The target was a two-component system response regulator from Bacillaceae, possibly a single domain of it.

Target sequence: MYTVVLVDDSWFIRQWLKQILEQTDRYQVIAESSNGREALPIYKKHHPDIVIMDLIMDDLDGFQTLSLMKRLFPDAKVIMCSSLAQPHIIQRCLDLGAKDFIEKPYFEDLTRKLDKVLID

Starting minibinder sequence: QTVTIKVKVPKDKVDTTKFGKEPKELGPNFVYEVMLKDEKLFVFVFADGAKVEGVRAEKEGDNYVITFTIEPDPDSPKKLNPIPVEPQ

Nothing was measured experimentally; all structures and binding effects were computational predictions.

## Design 1: F42V, F44M

In the starting binder, the first reference, Phe42 lay against target Pro105 and Tyr106, and Phe44 against target Phe12 and Trp16. The F42V, F44M variant was predicted to lose affinity and was set aside. It could not be placed reliably on the target. Removing both rings probably cost nonpolar contact, though neither substitution could be blamed alone.

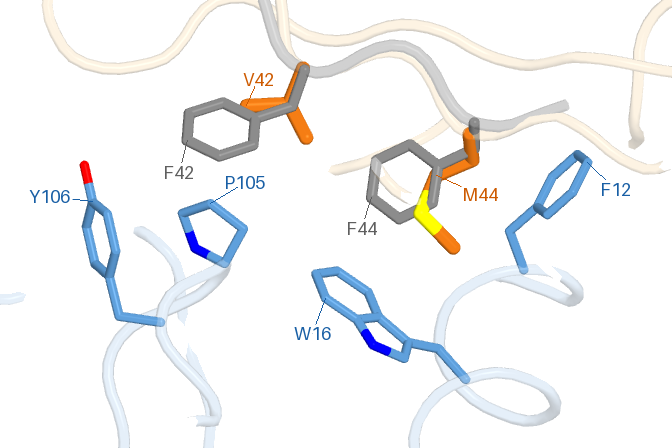
F42V and F44M with target Phe12, Trp16, Pro105 and Tyr106; old side chains are gray, new ones orange and target residues blue. Here and below, any dashes link polar atoms that lie close in one sampled model; some don't hold up in repeat predictions, and the text doesn't count them.

## Design 2: V31L, L80I

Binder Val31 touched target Phe12, while binder Leu80 met target Trp11 and Phe12 and hydrogen-bonded through its backbone to Gln19. V31L with L80I was a predicted improvement and became the reference.

Leu31 now also reached target Trp11, and Ile80 added target Gln15 and Trp16. Elsewhere, binder Lys18 and Lys37 gained contact with target Ile56 and Lys104, respectively. Together, a longer and a differently branched side chain seemed to cover the target's aromatic helix more fully.

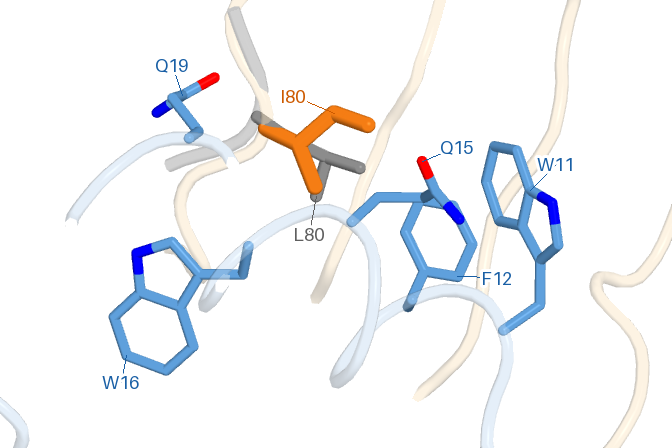
L80I with target Trp11, Phe12, Gln15, Trp16 and Gln19.

## Design 3: F42N, F44L

In the new reference, Phe42 rested on target Pro105 and Tyr106, and Phe44 on target Phe12, Ile13 and Trp16. In the calculations, F42N with F44L appeared to compromise binding severely. No dependable complex emerged. A small polar amide was plausibly a poor partner for the proline and tyrosine rings.

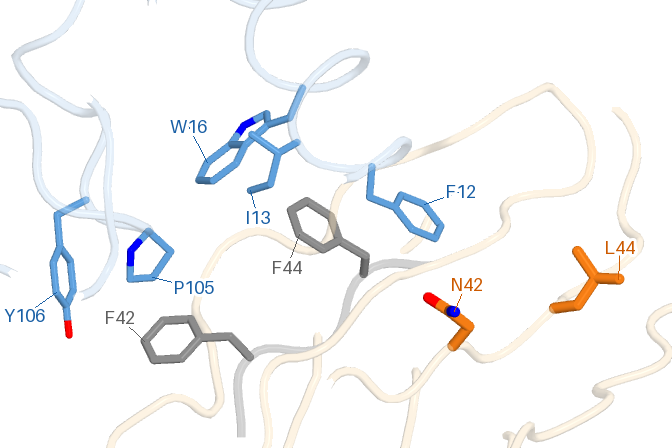
F42N and F44L, laid onto the reference pose, with target Phe12, Ile13, Trp16, Pro105 and Tyr106.

## Design 4: F44L, I80L, N81T

Binder Phe44 and Ile80 shared target Phe12 and Trp16, and binder Asn81 hydrogen-bonded to target Gln19. The variant carrying F44L, I80L and N81T was modelled as binding less tightly than the reference.

Leu44 no longer reached target Ile13, Leu80 lacked target Trp11 and Gln15, and Thr81 made no lasting contact. Thinner coverage of the helix may have outweighed gains elsewhere, including a contact between binder Phe46 and target Trp11.

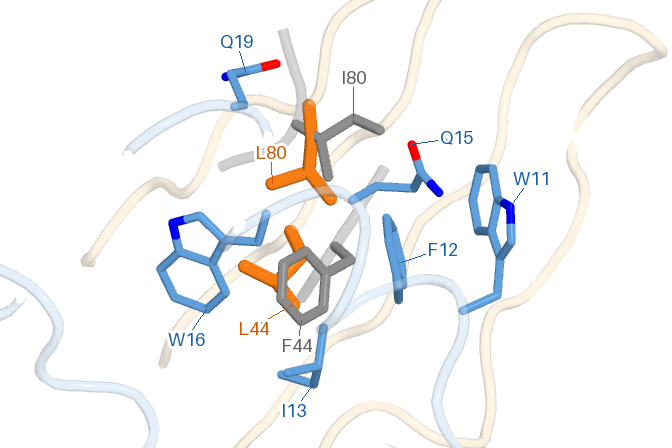
I80L and F44L with target Trp11, Phe12, Ile13, Gln15, Trp16 and Gln19.

## Design 5: P23F, F42M

Binder Pro23 sat against target Trp11 and Phe12, and binder Phe42 against target Pro105 and Tyr106. Predicted binding worsened with P23F and F42M.

Phe23 found no steady partner, Met42 kept only target Pro105, and binder Lys21 lost its backbone hydrogen bond to target Trp11. Proline may have shaped the loop for that bond.

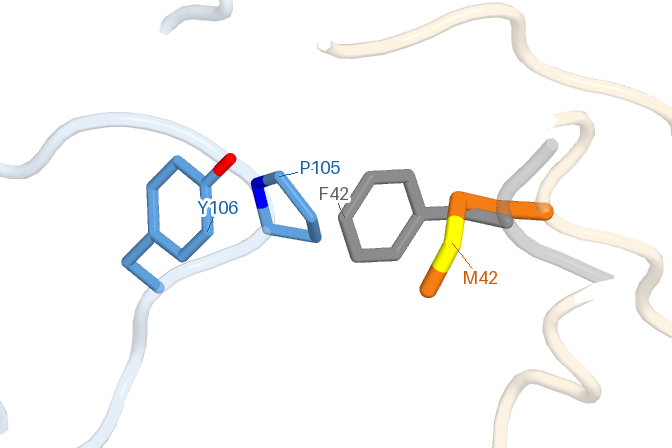
F42M with target Pro105 and Tyr106.

## Design 6: T17I, K18R, F44D

Binder Thr17 engaged target Ser83 and Leu84, binder Lys18 formed a salt bridge with target Asp9, and binder Phe44 covered target Phe12, Ile13 and Trp16. With T17I, K18R and F44D, the design seemed in the prediction to bind far less strongly than the reference. Its placement was uncertain, but burying aspartate against nonpolar side chains was a likely penalty.

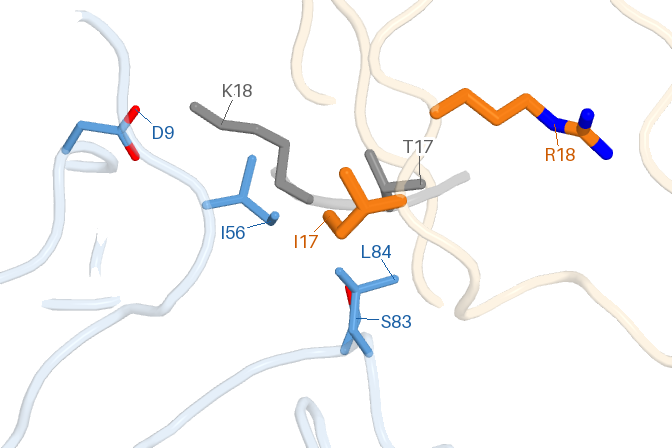
T17I and K18R with target Asp9, Ile56, Ser83 and Leu84.

## Design 7: K21L, L31W, F44L

Binder Lys21 paired with target Asp58 and bonded backbone to backbone with Trp11, while binder Leu31 and Phe44 lay on the aromatic helix. The K21L, L31W, F44L variant was predicted to lose affinity.

The binder shifted. Leu21 made no stable contact, Trp31 lacked target Trp11, and Leu44 lacked target Ile13. The lost lysine anchor or the added bulk at position 31 could have caused the movement.

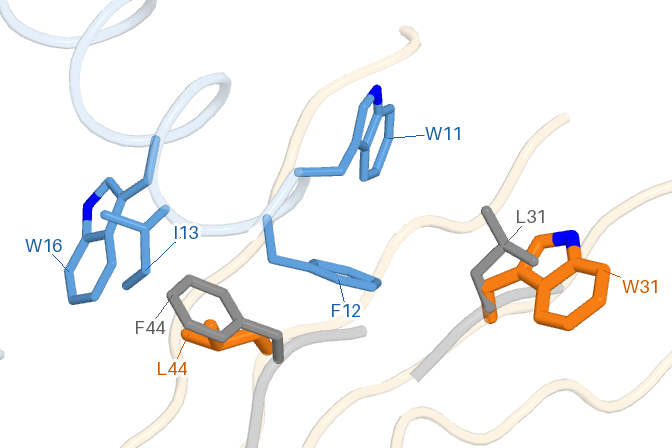
F44L and L31W with target Trp11, Phe12, Ile13 and Trp16.

## Design 8: K11A, Y32F

Binder Lys11 had no regular contact with the target, and binder Tyr32 only grazed target Phe12. K11A with Y32F brought essentially no predicted change, and the reference stayed.

Both positions remained peripheral. Binder Thr17 lost its bond to target Ser83, and binder Lys18 its contacts with target Asp9 and Ile56, while binder Phe46 gained target Trp11. The lost interactions were perhaps minor, or were compensated.

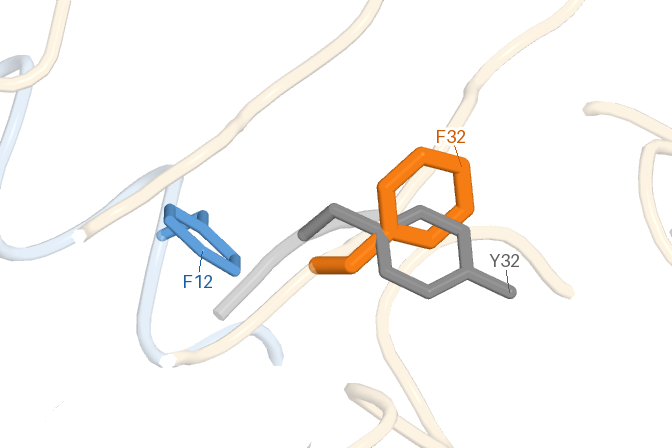
Y32F with target Phe12.

## Design 9: K21T, F44W

Binder Lys21 engaged target Asp9, Trp11 and Asp58, and binder Phe44 met target Phe12, Ile13 and Trp16. As computed, K21T with F44W appeared to compromise binding.

Trp44 kept its predecessor's partners and added target Pro105, but Thr21 retained only target Asp9, and binder Gly20 lost its backbone bond to target Ser10. Extra aromatic contact apparently did not repay the loop's lost polar interactions.

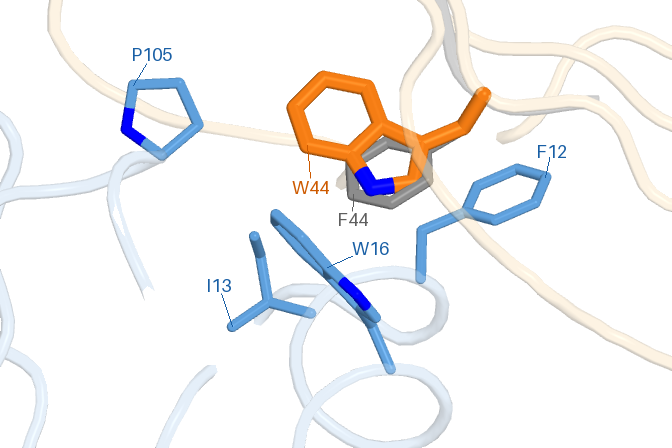
F44W with target Phe12, Ile13, Trp16 and Pro105.

## Design 10: F44W, K79L

Binder Phe44 occupied the patch around target Phe12 and Trp16, whereas binder Lys79 merely brushed target Gln19. The F44W, K79L complex was predicted to be much less tight than the reference. No trustworthy pose was available to explain this. Tryptophan may have been awkwardly large, although it had been accommodated in design 9.

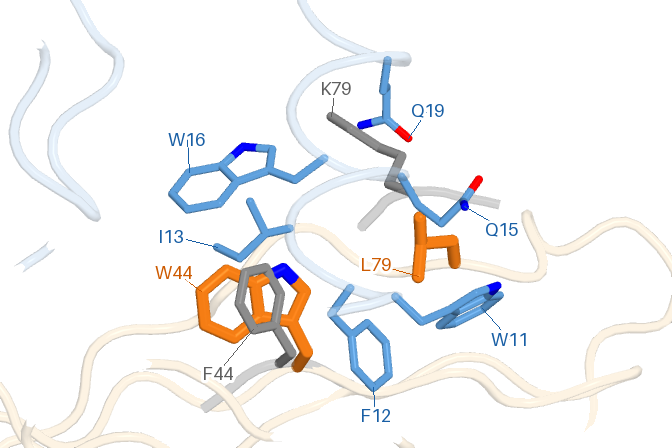
F44W and K79L with target Trp11, Phe12, Ile13, Gln15, Trp16 and Gln19.

## Design 11: T17F, E33F, P82H

Binder Thr17 contacted target Ser83 and Leu84, while binder Glu33 and Pro82 touched target Phe12 and Trp16, respectively. Modelled binding worsened with T17F, E33F and P82H.

Phe33 stayed on target Phe12 and His82 added a hydrogen bond to target Trp16, but Phe17 disengaged. Binder Lys18, Phe19 and Gly20 also lost contacts, suggesting that a disturbed loop outweighed the gains.

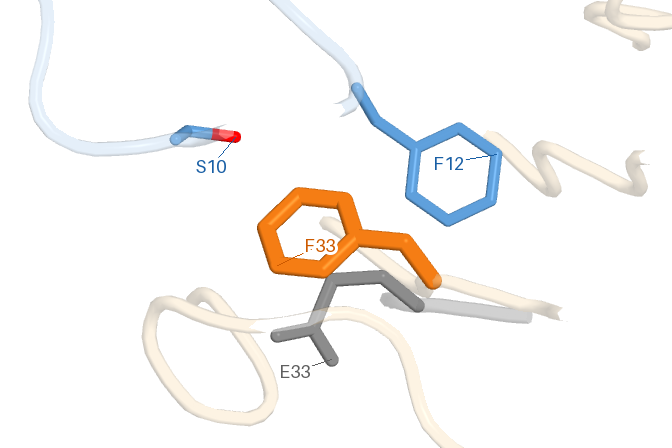
E33F with target Ser10 and Phe12.

## Design 12: F42S, P82I

Binder Phe42 covered target Pro105 and Tyr106, and binder Pro82 leaned on target Trp16. The F42S, P82I variant seemed, by prediction, to bind far less strongly than the reference. Its bound geometry was unresolved. Serine was probably too small and polar to replace the ring.

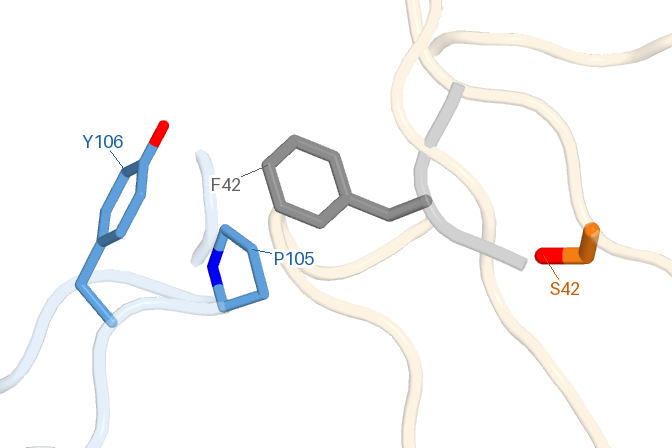
F42S, laid onto the reference pose, with target Pro105 and Tyr106.

## Design 13: D38E, F42K, V45A

Binder Asp38 hydrogen-bonded to target Tyr106 near the like-charged Glu103, binder Phe42 met target Pro105 and Tyr106, and binder Val45 skimmed target Phe12. With D38E, F42K and V45A, a large loss of affinity was predicted. No reliable arrangement was found; a charge facing the target's rings was one plausible cause.

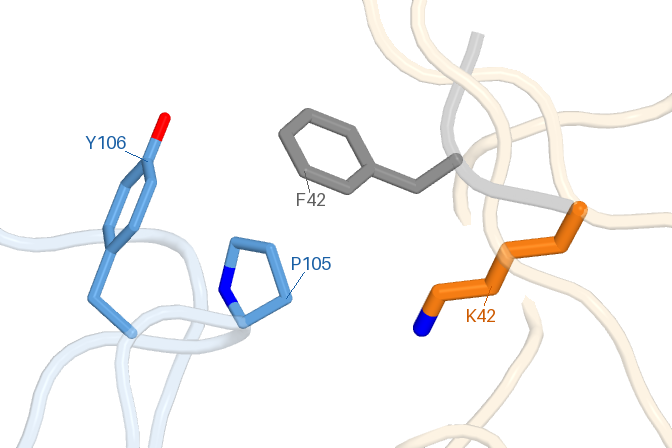
F42K, laid onto the reference pose, with target Pro105 and Tyr106.

## Design 14: K37T, F44S

Binder Lys37 ran along target Glu103 through Tyr106, pairing with Glu103 and hydrogen-bonding to the Ser83 backbone. Binder Phe44 lay on the aromatic helix. K37T with F44S was a steep predicted regression. The new contacts could not be assigned, but threonine lacked lysine's reach and charge, and serine offered little nonpolar surface, so both sites probably suffered.

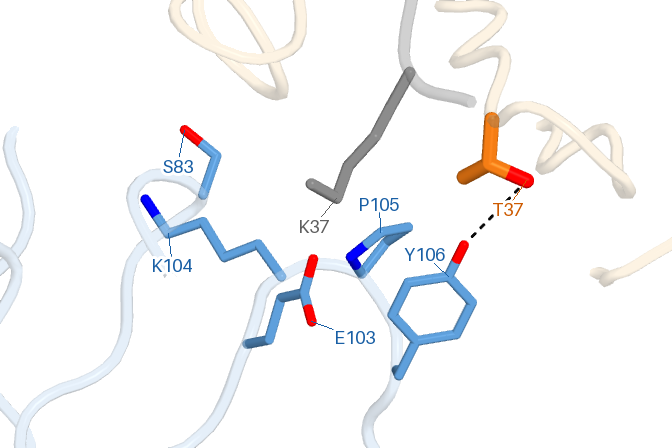
K37T with target Ser83, Glu103, Lys104, Pro105 and Tyr106.

## Design 15: F19N, V45Y

Binder Phe19 rested on target Ile13, and binder Val45 lay at the margin of target Phe12. In the model, F19N with V45Y appeared to weaken binding greatly. Without a credible pose, lost hydrophobic contact at position 19 could not be distinguished from possible crowding at position 45.

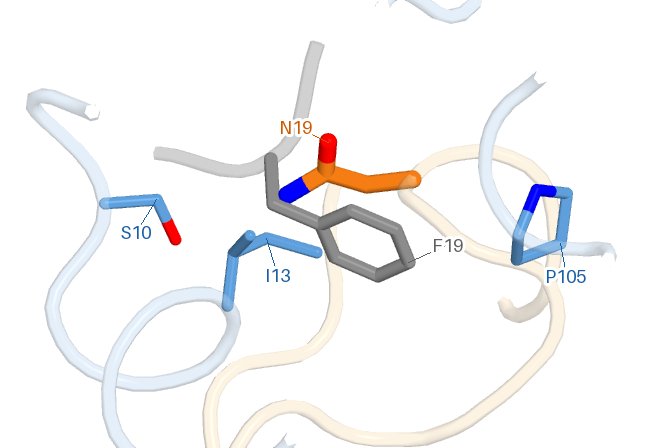
F19N, laid onto the reference pose, with target Ser10, Ile13 and Pro105.

## Design 16: I5L, G27I, F44L

Binder Ile5 and Gly27 made no persistent target contact, while binder Phe44 touched target Phe12, Ile13 and Trp16. The I5L, G27I, F44L variant was computed to bind more tightly and replaced design 2 as the reference.

Leu44 kept target Phe12 and Trp16 but not Ile13, and Leu5 and Ile27 remained unengaged, so the contacts did not explain the gain. An effect on the binder's own fold was possible. The earlier losses involving F44L may have owed more to the accompanying substitutions.

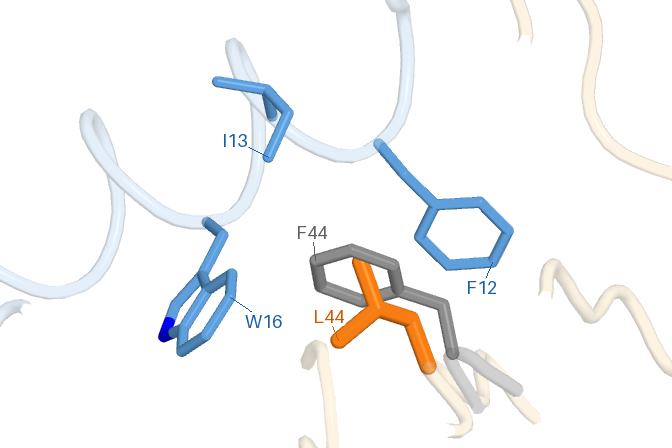
F44L with target Phe12, Ile13 and Trp16.

## Design 17: E33K, K37R, K79Y

Binder Glu33 touched target Phe12, binder Lys37 linked target Ser83 and Glu103, and binder Lys79 scarcely reached target Gln19. Predicted binding worsened sharply with E33K, K37R and K79Y. The complex was too uncertain to interpret. Arginine preserved the charge but may have fitted lysine's site poorly; either other substitution could also have been responsible.

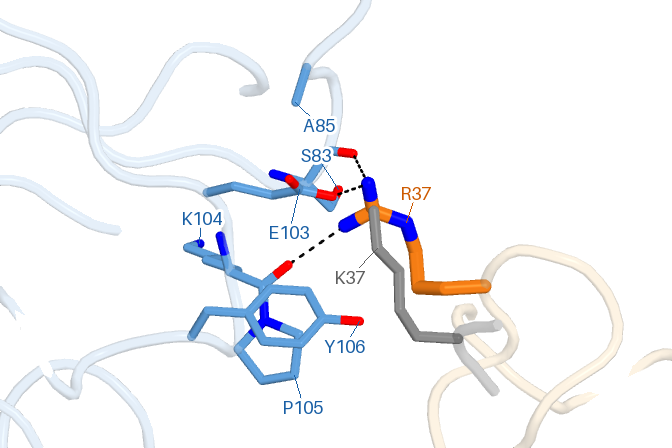
K37R with target Ser83, Ala85, Glu103, Lys104, Pro105 and Tyr106.

## Design 18: E33D, P84E

Binder Glu33 lay against target Phe12, and binder Pro84 had no steady partner on the target. The E33D, P84E variant seemed in the calculations to bind more strongly and became the reference.

Asp33 kept target Phe12, and Glu84 stayed unengaged. Binder Lys37 regained target Lys104, and binder Asp38 no longer sat close to target Glu103. Reduced repulsion may have helped indirectly, though neither substitution was tested alone.

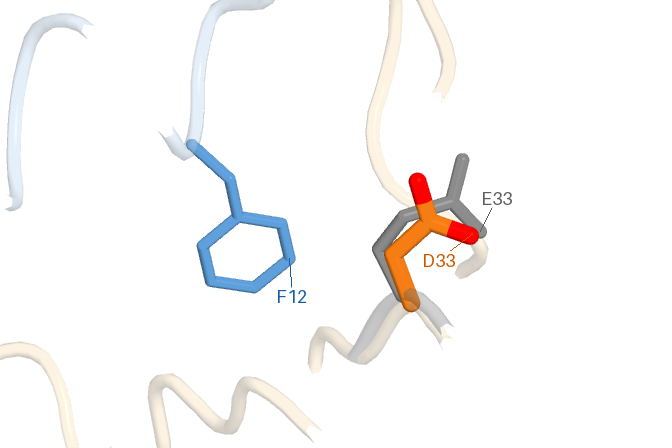
E33D with target Phe12.

## The resulting interface

Design 18 was the best overall, with predicted binding far better than at the start. It carried I5L, G27I, V31L, E33D, F44L, L80I and P84E.

Final sequence: QTVTLKVKVPKDKVDTTKFGKEPKELIPNFLYDVMLKDEKLFVLVFADGAKVEGVRAEKEGDNYVITFTIEPDPDSPKKINPIEVEPQ

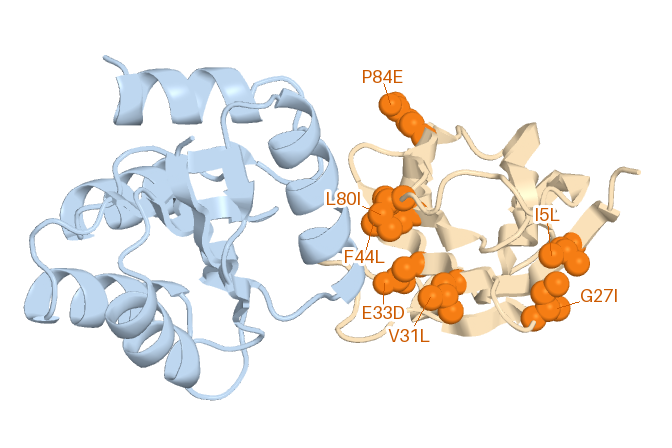
The final complex, with the target pale blue, the binder pale orange and side chains that differ from the start as orange spheres.

The predictions favored broad nonpolar coverage of target Trp11, Phe12 and Trp16, supplied by binder Leu31, Leu44 and Ile80 with support from Pro23, Phe46 and Pro82. Position 44 accepted phenylalanine or leucine, whereas every design that replaced binder Phe42, over target Pro105 and Tyr106, fared worse.

They also favored keeping lysine at binder positions 21 and 37, opposite target Asp58 and Glu103, along with the hydrogen bond from binder Asp38 to target Tyr106. The preferred binder loop laid Phe19 on target Ile13 and made backbone hydrogen bonds to target Ser10 and Trp11.

Because substitutions always came in groups, these preferences remained inferences. On that evidence, the changes to avoid were polar or charged side chains at binder positions 19, 42 and 44, tryptophan at 31 or 44, bulky replacements at 17 or 23, and loss of either anchoring lysine.